Variants of a nanobody against the cell shape determination protein CcmA

Target, CcmA from Alphaproteobacteria: MAEDKISILLSDVSIEGDLVEKDKIIVDAKISGDIKADDIEAHSNSSITGNITSKNAALGGKLKGNVNSDKIKIQKTAEIEGVLSQKTLAIEEGAKLKIKTETIK

Starting nanobody, numbered sequentially along the chain: QVQLQESGGGLVQPGGSLRLSCAASGFTINNYAMSWVRQAPGEGREWVSSIKRGSDRTYYADSVKGRFTIARDNVKNTLYLLMDSLKSDDTAVYYCARLDNNTRLASWGQGTQVTVSS

This is the structural model for those sequences.
């Protein structure tokens, strides 16, 4: 049985403030603030203004801010502006990017 | 005791269809937001679809939009996932989950295996 703590923020939601979760945050919402979790899954209706800290980030929506994650996957629907700091980076064809990348140890 | 039991998985060819069921006991499903989440071998859990409490508002991950339909039967206290146009990438264990008032997935079923293989 899965006992992980997972929060889901759907596309009818708009939040001002920081989001913290231990295991996973799934975002399809508008967020103004910073997001921290082990896994972050941002879907195509998401619009995030702020910084992301995680172990894994799958980014499929709009993001203006910095991402510090061990693994970053940028999906084809993503529109991202900011600095990405990662150990590994994967980018799907189709993403719209205005980014700088920095490899971390 | 809150319990969720998924069923309806199986082996299907690409392009095929399946209907998953999640029987709920110990609570009324219409009083909670409900979700389907899936997990492929060696992967983390991936959100698939959600339905809001007390309404017909439905939400889908991009990877399944247009192919999957979430539905709730309040008389049978059962959540459904209708899956059409199945692809090999849909192969996973599918879990039914109840959300609490703060959007947290609080209760999970045991899962049902869906295998899409040519």
């Amino acid at each position: 049985m899965a006992e992980d703590k997972i929060s889901i923020l759907l596309s009818d939601v708009s939040i001002e403030g920081d989001l913290v979760e231990k295991d996973k945050i799934i975002v399809d919402a508008k967020i103004s603030g910073d997001i921290k979790a082990d896994d972050i899954e941002a879907h195509s209706n998401s619009s995030i203004t702020g910084n992301i800290t995680s172990k894994n980030a799958a980014l499929g929506g709009k993001l203006k801010g910095n991402v510090n994650s061990d693994k970053i996957k940028i999906q084809k629907t993503a529109e991202i502006e900011g600095v990405l700091s990662q150990k590994t980076l994967a980018i799907e064809e189709g993403a719209k990017l205005k980014i700088k990348t920095e490899t971390i140890k | 005791q809150v319990q969720l039991q998924e069923s309806g998985g199986g082996l299907v060819q690409p392009g095929g269809s399946l209907r998953l069921s999640c029987a709920a006991s110990g609570f009324t499903i219409n009083n909670y937001a409900m979700s389907w989440v899936r997990q492929a071998p060696g992967e983390g859990r991936e959100w698939v679809s959600s339905i809001k409490r007390g309404s017909d508002r439905t939400y889908y991950a991009d990877s399944v939009k247009g192919r999957f339909t979430i539905a709730r039967d309040n008389v049978k206290n059962t959540l459904y996932l209708l899956m059409d146009s199945l692809k090999s990438d849909d192969t996973a264990v599918y879990y039914c989950a109840r959300l609490d008032n703060n959007t947290r997935l609080a209760s999970w079923g045991q899962g049902t295996q869906v295998t899409v293989s040519s």

All structures and binding effects described here were computed rather than measured.

1. With glutamine in place of Tyr59 in the nanobody's CDR2, predicted binding was weaker than for the starting design, which remained the reference. The tyrosine had rested against target Leu10 and Asp12 and hydrogen-bonded to Asp12. The variant could not be placed reliably on the target. Glutamine can form hydrogen bonds too, so the missing ring probably mattered.

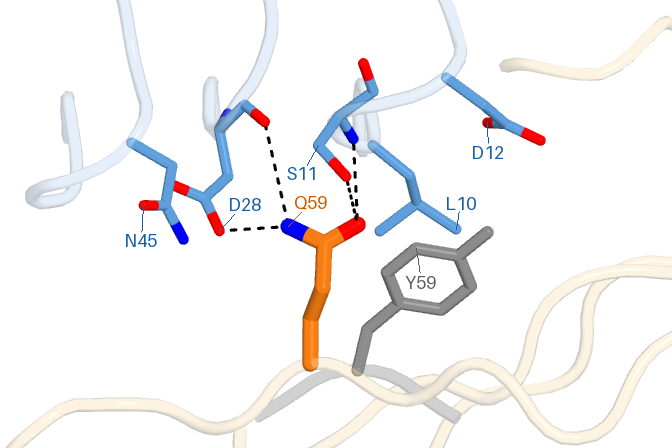
Glutamine (orange) in place of Tyr59 (gray), with target residues including Leu10 and Asp12 in blue. Only one of the repeated predictions is pictured each time, with dashes for its possible hydrogen bonds; the discussion ignores those that don't recur across predictions.

2. Summed up briefly, the prediction for serine in place of Leu105 in CDR3 was far worse. Leucine had nestled against target Ile6 and Ile8 while its backbone hydrogen-bonded to that of Ile6. No dependable binding mode emerged for serine, which was likely too small and polar for this hydrophobic strand.

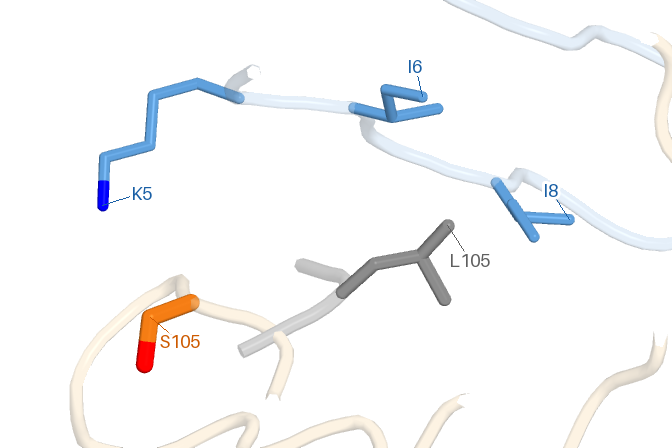
Serine in place of Leu105, overlaid on the reference pose, with target Lys5, Ile6 and Ile8.

3. The variant with lysine in place of Leu99 in CDR3 was set against the reference, and its computed binding was far inferior. Leu99 had made no consistent target contact, and the variant's placement was uncertain, so the contacts did not explain the loss.

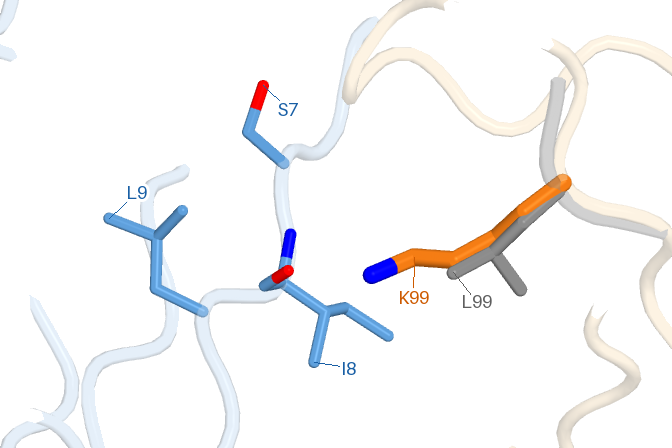
Lysine in place of Leu99, overlaid on the reference pose, with target Ser7, Ile8 and Leu9.

4. The takeaway for alanine in place of Ser50 in CDR2 was that predicted binding held steady. Both side chains lay against target Leu10, suggesting that the hydroxyl was dispensable. Binder Tyr59 stopped packing against target Asp12, and binder Trp108 lost its hydrogen bond to the backbone of target Ala2. The mutation was not kept.

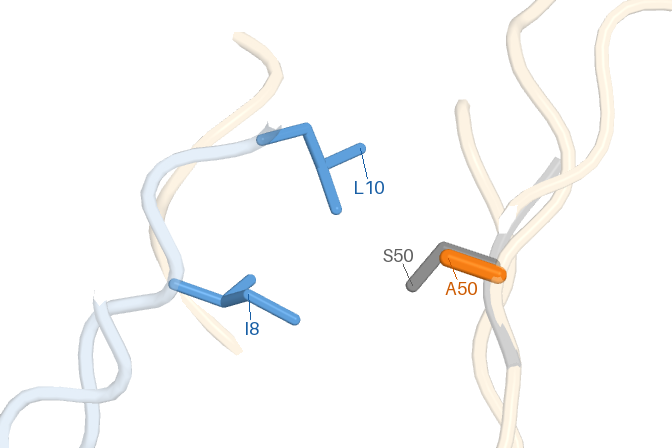
Alanine in place of Ser50, with target Ile8 and Leu10.

5. With arginine in place of Tyr59, modelled binding was far weaker than for the reference. A positive charge might seem a good partner for target Asp12, but no reliable complex resulted. The flexible side chain presumably could not reproduce the ring's fit against target Leu10.

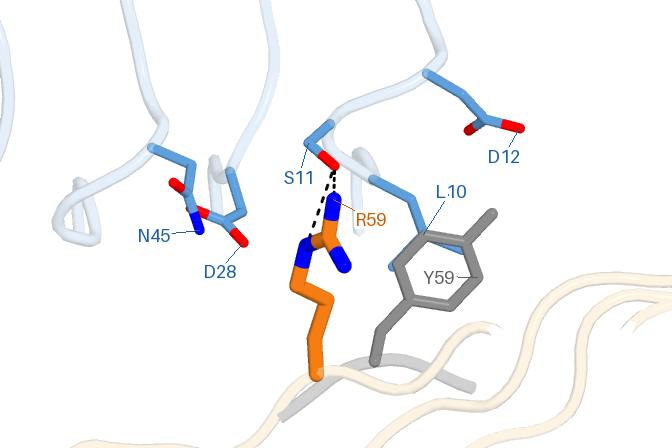
Arginine in place of Tyr59, with target Leu10, Ser11, Asp12 and Asp28.

6. In short, valine in place of Tyr59 was predicted to be far worse. Its position on the target was unresolved, but a short, branched hydrocarbon offers neither tyrosine's reach nor a hydrogen bond to target Asp12.

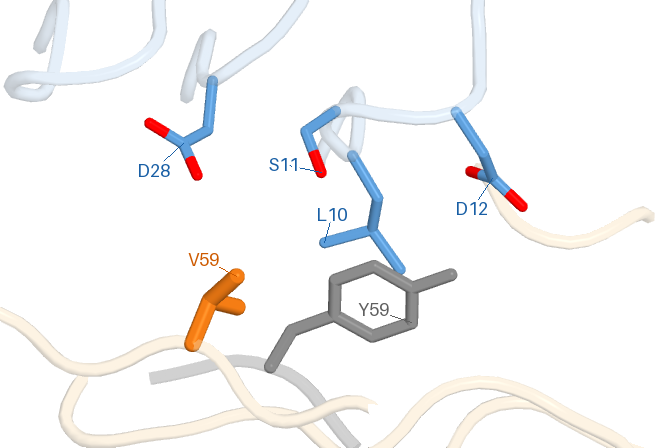
Valine in place of Tyr59, with target Leu10, Ser11, Asp12 and Asp28.

7. Compared with the reference, the variant with leucine in place of Tyr59 showed inferior predicted binding. It too lacked a trustworthy pose. Taken with the glutamine result, this suggested that neither hydrophobicity nor polarity alone could replace tyrosine, which supplies both.

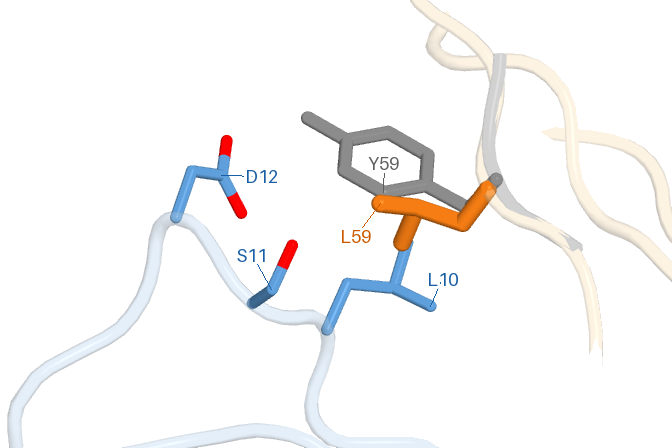
Leucine in place of Tyr59, overlaid on the reference pose, with target Leu10, Ser11 and Asp12.

8. For tyrosine in place of Thr103 in CDR3, the upshot was that predicted binding improved. The main-chain hydrogen bond with target Ile8 persisted, and the ring added packing against target Leu9 and Val13. Covering this hydrophobic patch apparently outweighed the loss of binder Trp108's contacts with target Ala2. This variant became the reference.

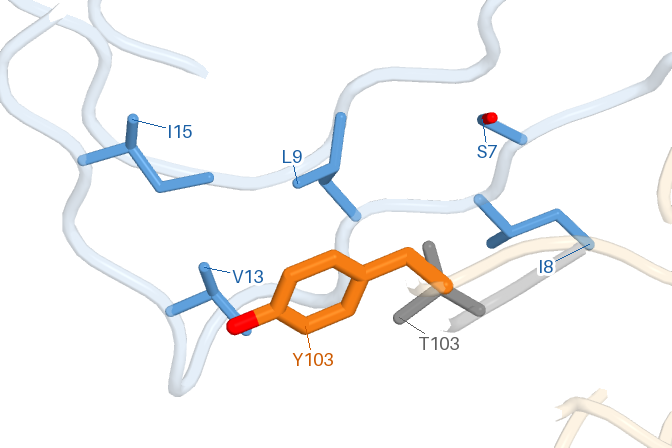
Tyrosine in place of Thr103, with target Ile8, Leu9, Val13 and Ile15.

9. With proline in place of Leu105, binding was expected to be far weaker than for the new reference. The variant had no convincing pose. Proline lacks an amide hydrogen and constrains the backbone, so it may have disrupted the main-chain pairing with target Ile6 as well as removing leucine's packing against Ile6 and Ile8.

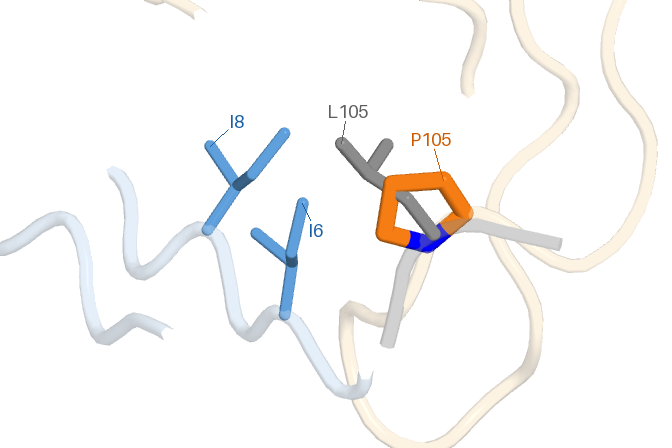
Proline in place of Leu105, with target Ile6 and Ile8.

10. In a word, the prediction for aspartate in place of Ala106 in CDR3 was better. Neither residue made steady contact with the target, although binder Tyr103 now also reached target Ile15. A shift in the loop was possible, but the contacts gave no direct explanation. Asp106 joined Tyr103 in the reference.

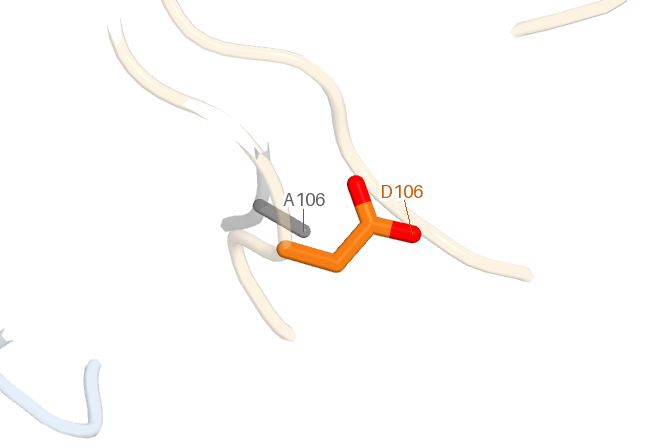
Aspartate in place of Ala106, with no target residue near enough to be drawn.

11. The variant with glutamine in place of Tyr103 was weighed against the reference, and its modelled binding was inferior. Glutamine kept the backbone bond with target Ile8 and the contact with Leu9, but lost Val13 and Ile15, again pointing to the value of the ring. Binder Glu46 no longer sat close to the like-charged target Glu41, which apparently did not compensate.

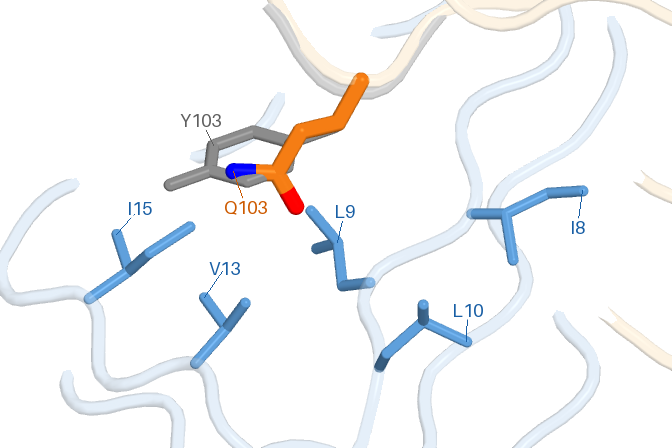
Glutamine in place of Tyr103, with target Ile8, Leu9, Val13 and Ile15.

12. The takeaway for proline in place of Arg104 in CDR3 was that computed binding deteriorated sharply. Arginine had lain against target Glu21 and formed a salt bridge with it, whereas the variant could not be positioned with confidence. Proline removed the charge and may also have distorted the backbone between binder residues 103 and 105, both bonded to the target strand.

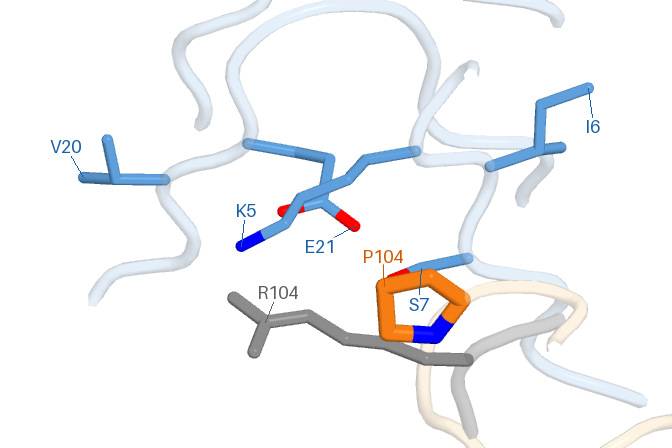
Proline in place of Arg104, with target Lys5, Ile6, Ser7 and Glu21.

13. With arginine in place of Ser35 in CDR1, predicted binding was far weaker than for the reference. Serine had only grazed target Ile8, and the variant's binding mode was unclear. There was probably too little room for a long, charged side chain beside that hydrophobic residue.

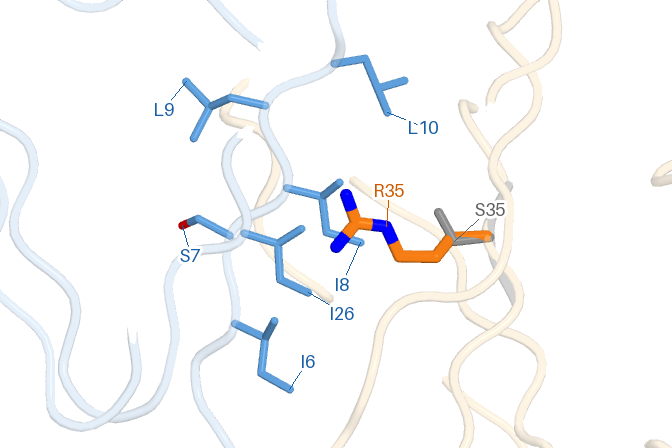
Arginine in place of Ser35, overlaid on the reference pose, with target Ile6, Ile8, Leu10 and Ile26.

14. Put briefly, isoleucine in place of Lys52 in CDR2 was predicted to be far worse. Lysine had contacted target Leu10 and formed a salt bridge with Asp12, while isoleucine merely leaned on Asp12. Binder Tyr59 also lost its hydrogen bond to Asp12, and binder Ser50 its contact with Leu10. Depriving the carboxylate of these partners likely cost more than was gained from Tyr59 meeting target Ser11 or binder Glu46 parting from target Glu41.

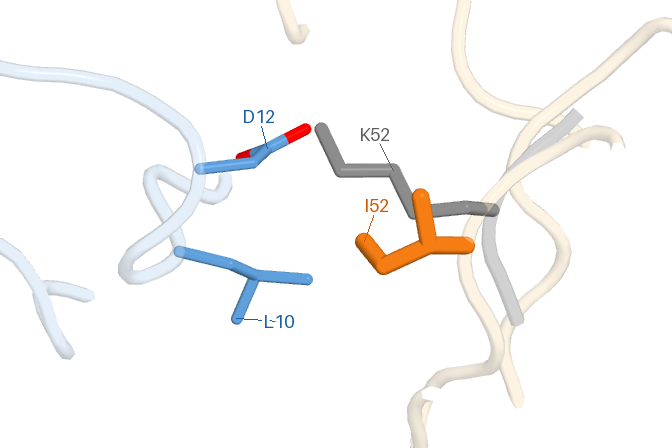
Isoleucine in place of Lys52, with target Leu10 and Asp12.

15. Set against the reference, the variant with threonine in place of Ala33 in CDR1 had superior predicted binding. Alanine had made no lasting contact, whereas threonine brushed target Leu10. In the binder's framework, Trp47 gained a backbone hydrogen bond to target Glu41, and Glu46 was no longer near that residue, so the benefit may have been partly indirect. Thr33 was carried into the reference.

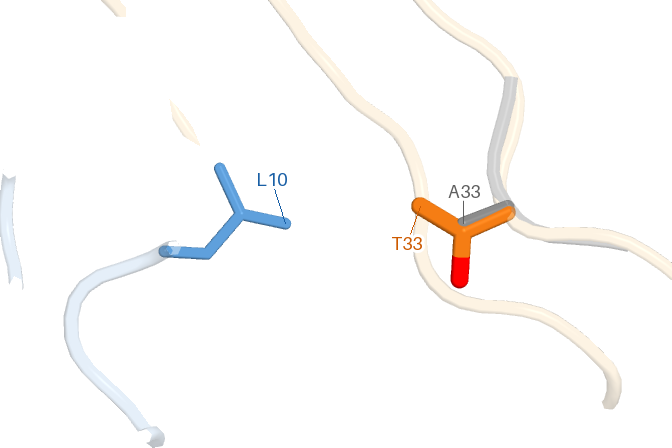
Threonine in place of Ala33, with target Leu10.

16. For valine in place of Tyr59, now on the updated reference, the upshot was that modelled binding again deteriorated greatly. Valine still touched target Leu10 but lost both the packing and the hydrogen bond with Asp12, supporting the inference that this position must serve both residues. Binder Trp47 also lost its bond to target Glu41, while binder Arg45 gained contact with target Met1. Tyr59 was retained.

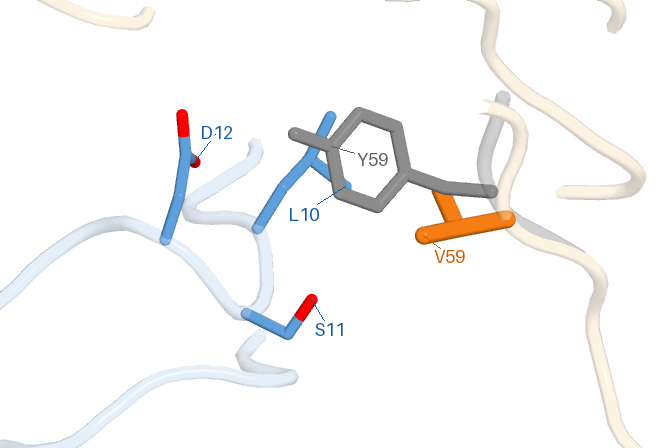
Valine in place of Tyr59, with target Leu10, Ser11 and Asp12.

The best design carried threonine in place of Ala33, tyrosine in place of Thr103 and aspartate in place of Ala106. It was predicted to bind far better than the start, and its interface was modelled with confidence.

Final sequence: QVQLQESGGGLVQPGGSLRLSCAASGFTINNYTMSWVRQAPGEGREWVSSIKRGSDRTYYADSVKGRFTIARDNVKNTLYLLMDSLKSDDTAVYYCARLDNNYRLDSWGQGTQVTVSS

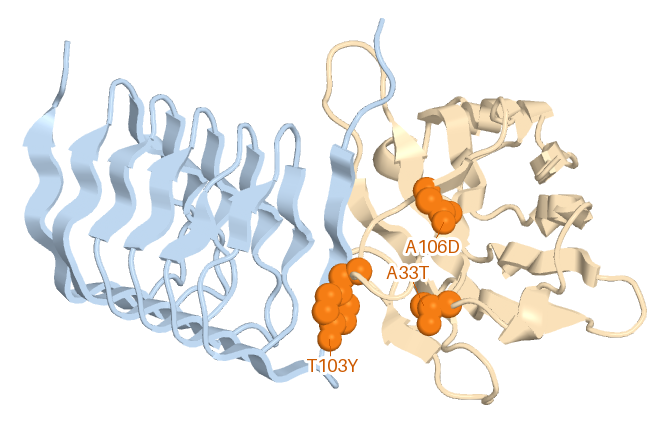
The whole final complex, with the target pale blue, the binder pale orange and its changed side chains, Thr33, Tyr103 and Asp106, as orange spheres.

The predictions favored a CDR3 whose backbone paired with target Ile6 and Ile8. Its side chains were best as an aromatic ring at 103 over target Leu9, Val13 and Ile15, arginine at 104 opposite target Glu21, and leucine at 105 against Ile6 and Ile8. Leucine was also preferred at 99, where it met Ile8 in the final model. Around target Leu10 and Asp12, the favored binder residues were a positively charged lysine at 52, tyrosine with its ring and hydroxyl at 59, a small residue at 50 and threonine at 33. Aspartate at 106 helped for reasons that stayed unclear. Framework Arg45, Trp47, Asp62 and Trp108 also contacted the target but were never varied. The changes to avoid, according to the predictions, were proline at 104 or 105, serine at 105, long positive side chains at 35 or 99, and loss of either the charge at 52 or the tyrosines at 59 and 103.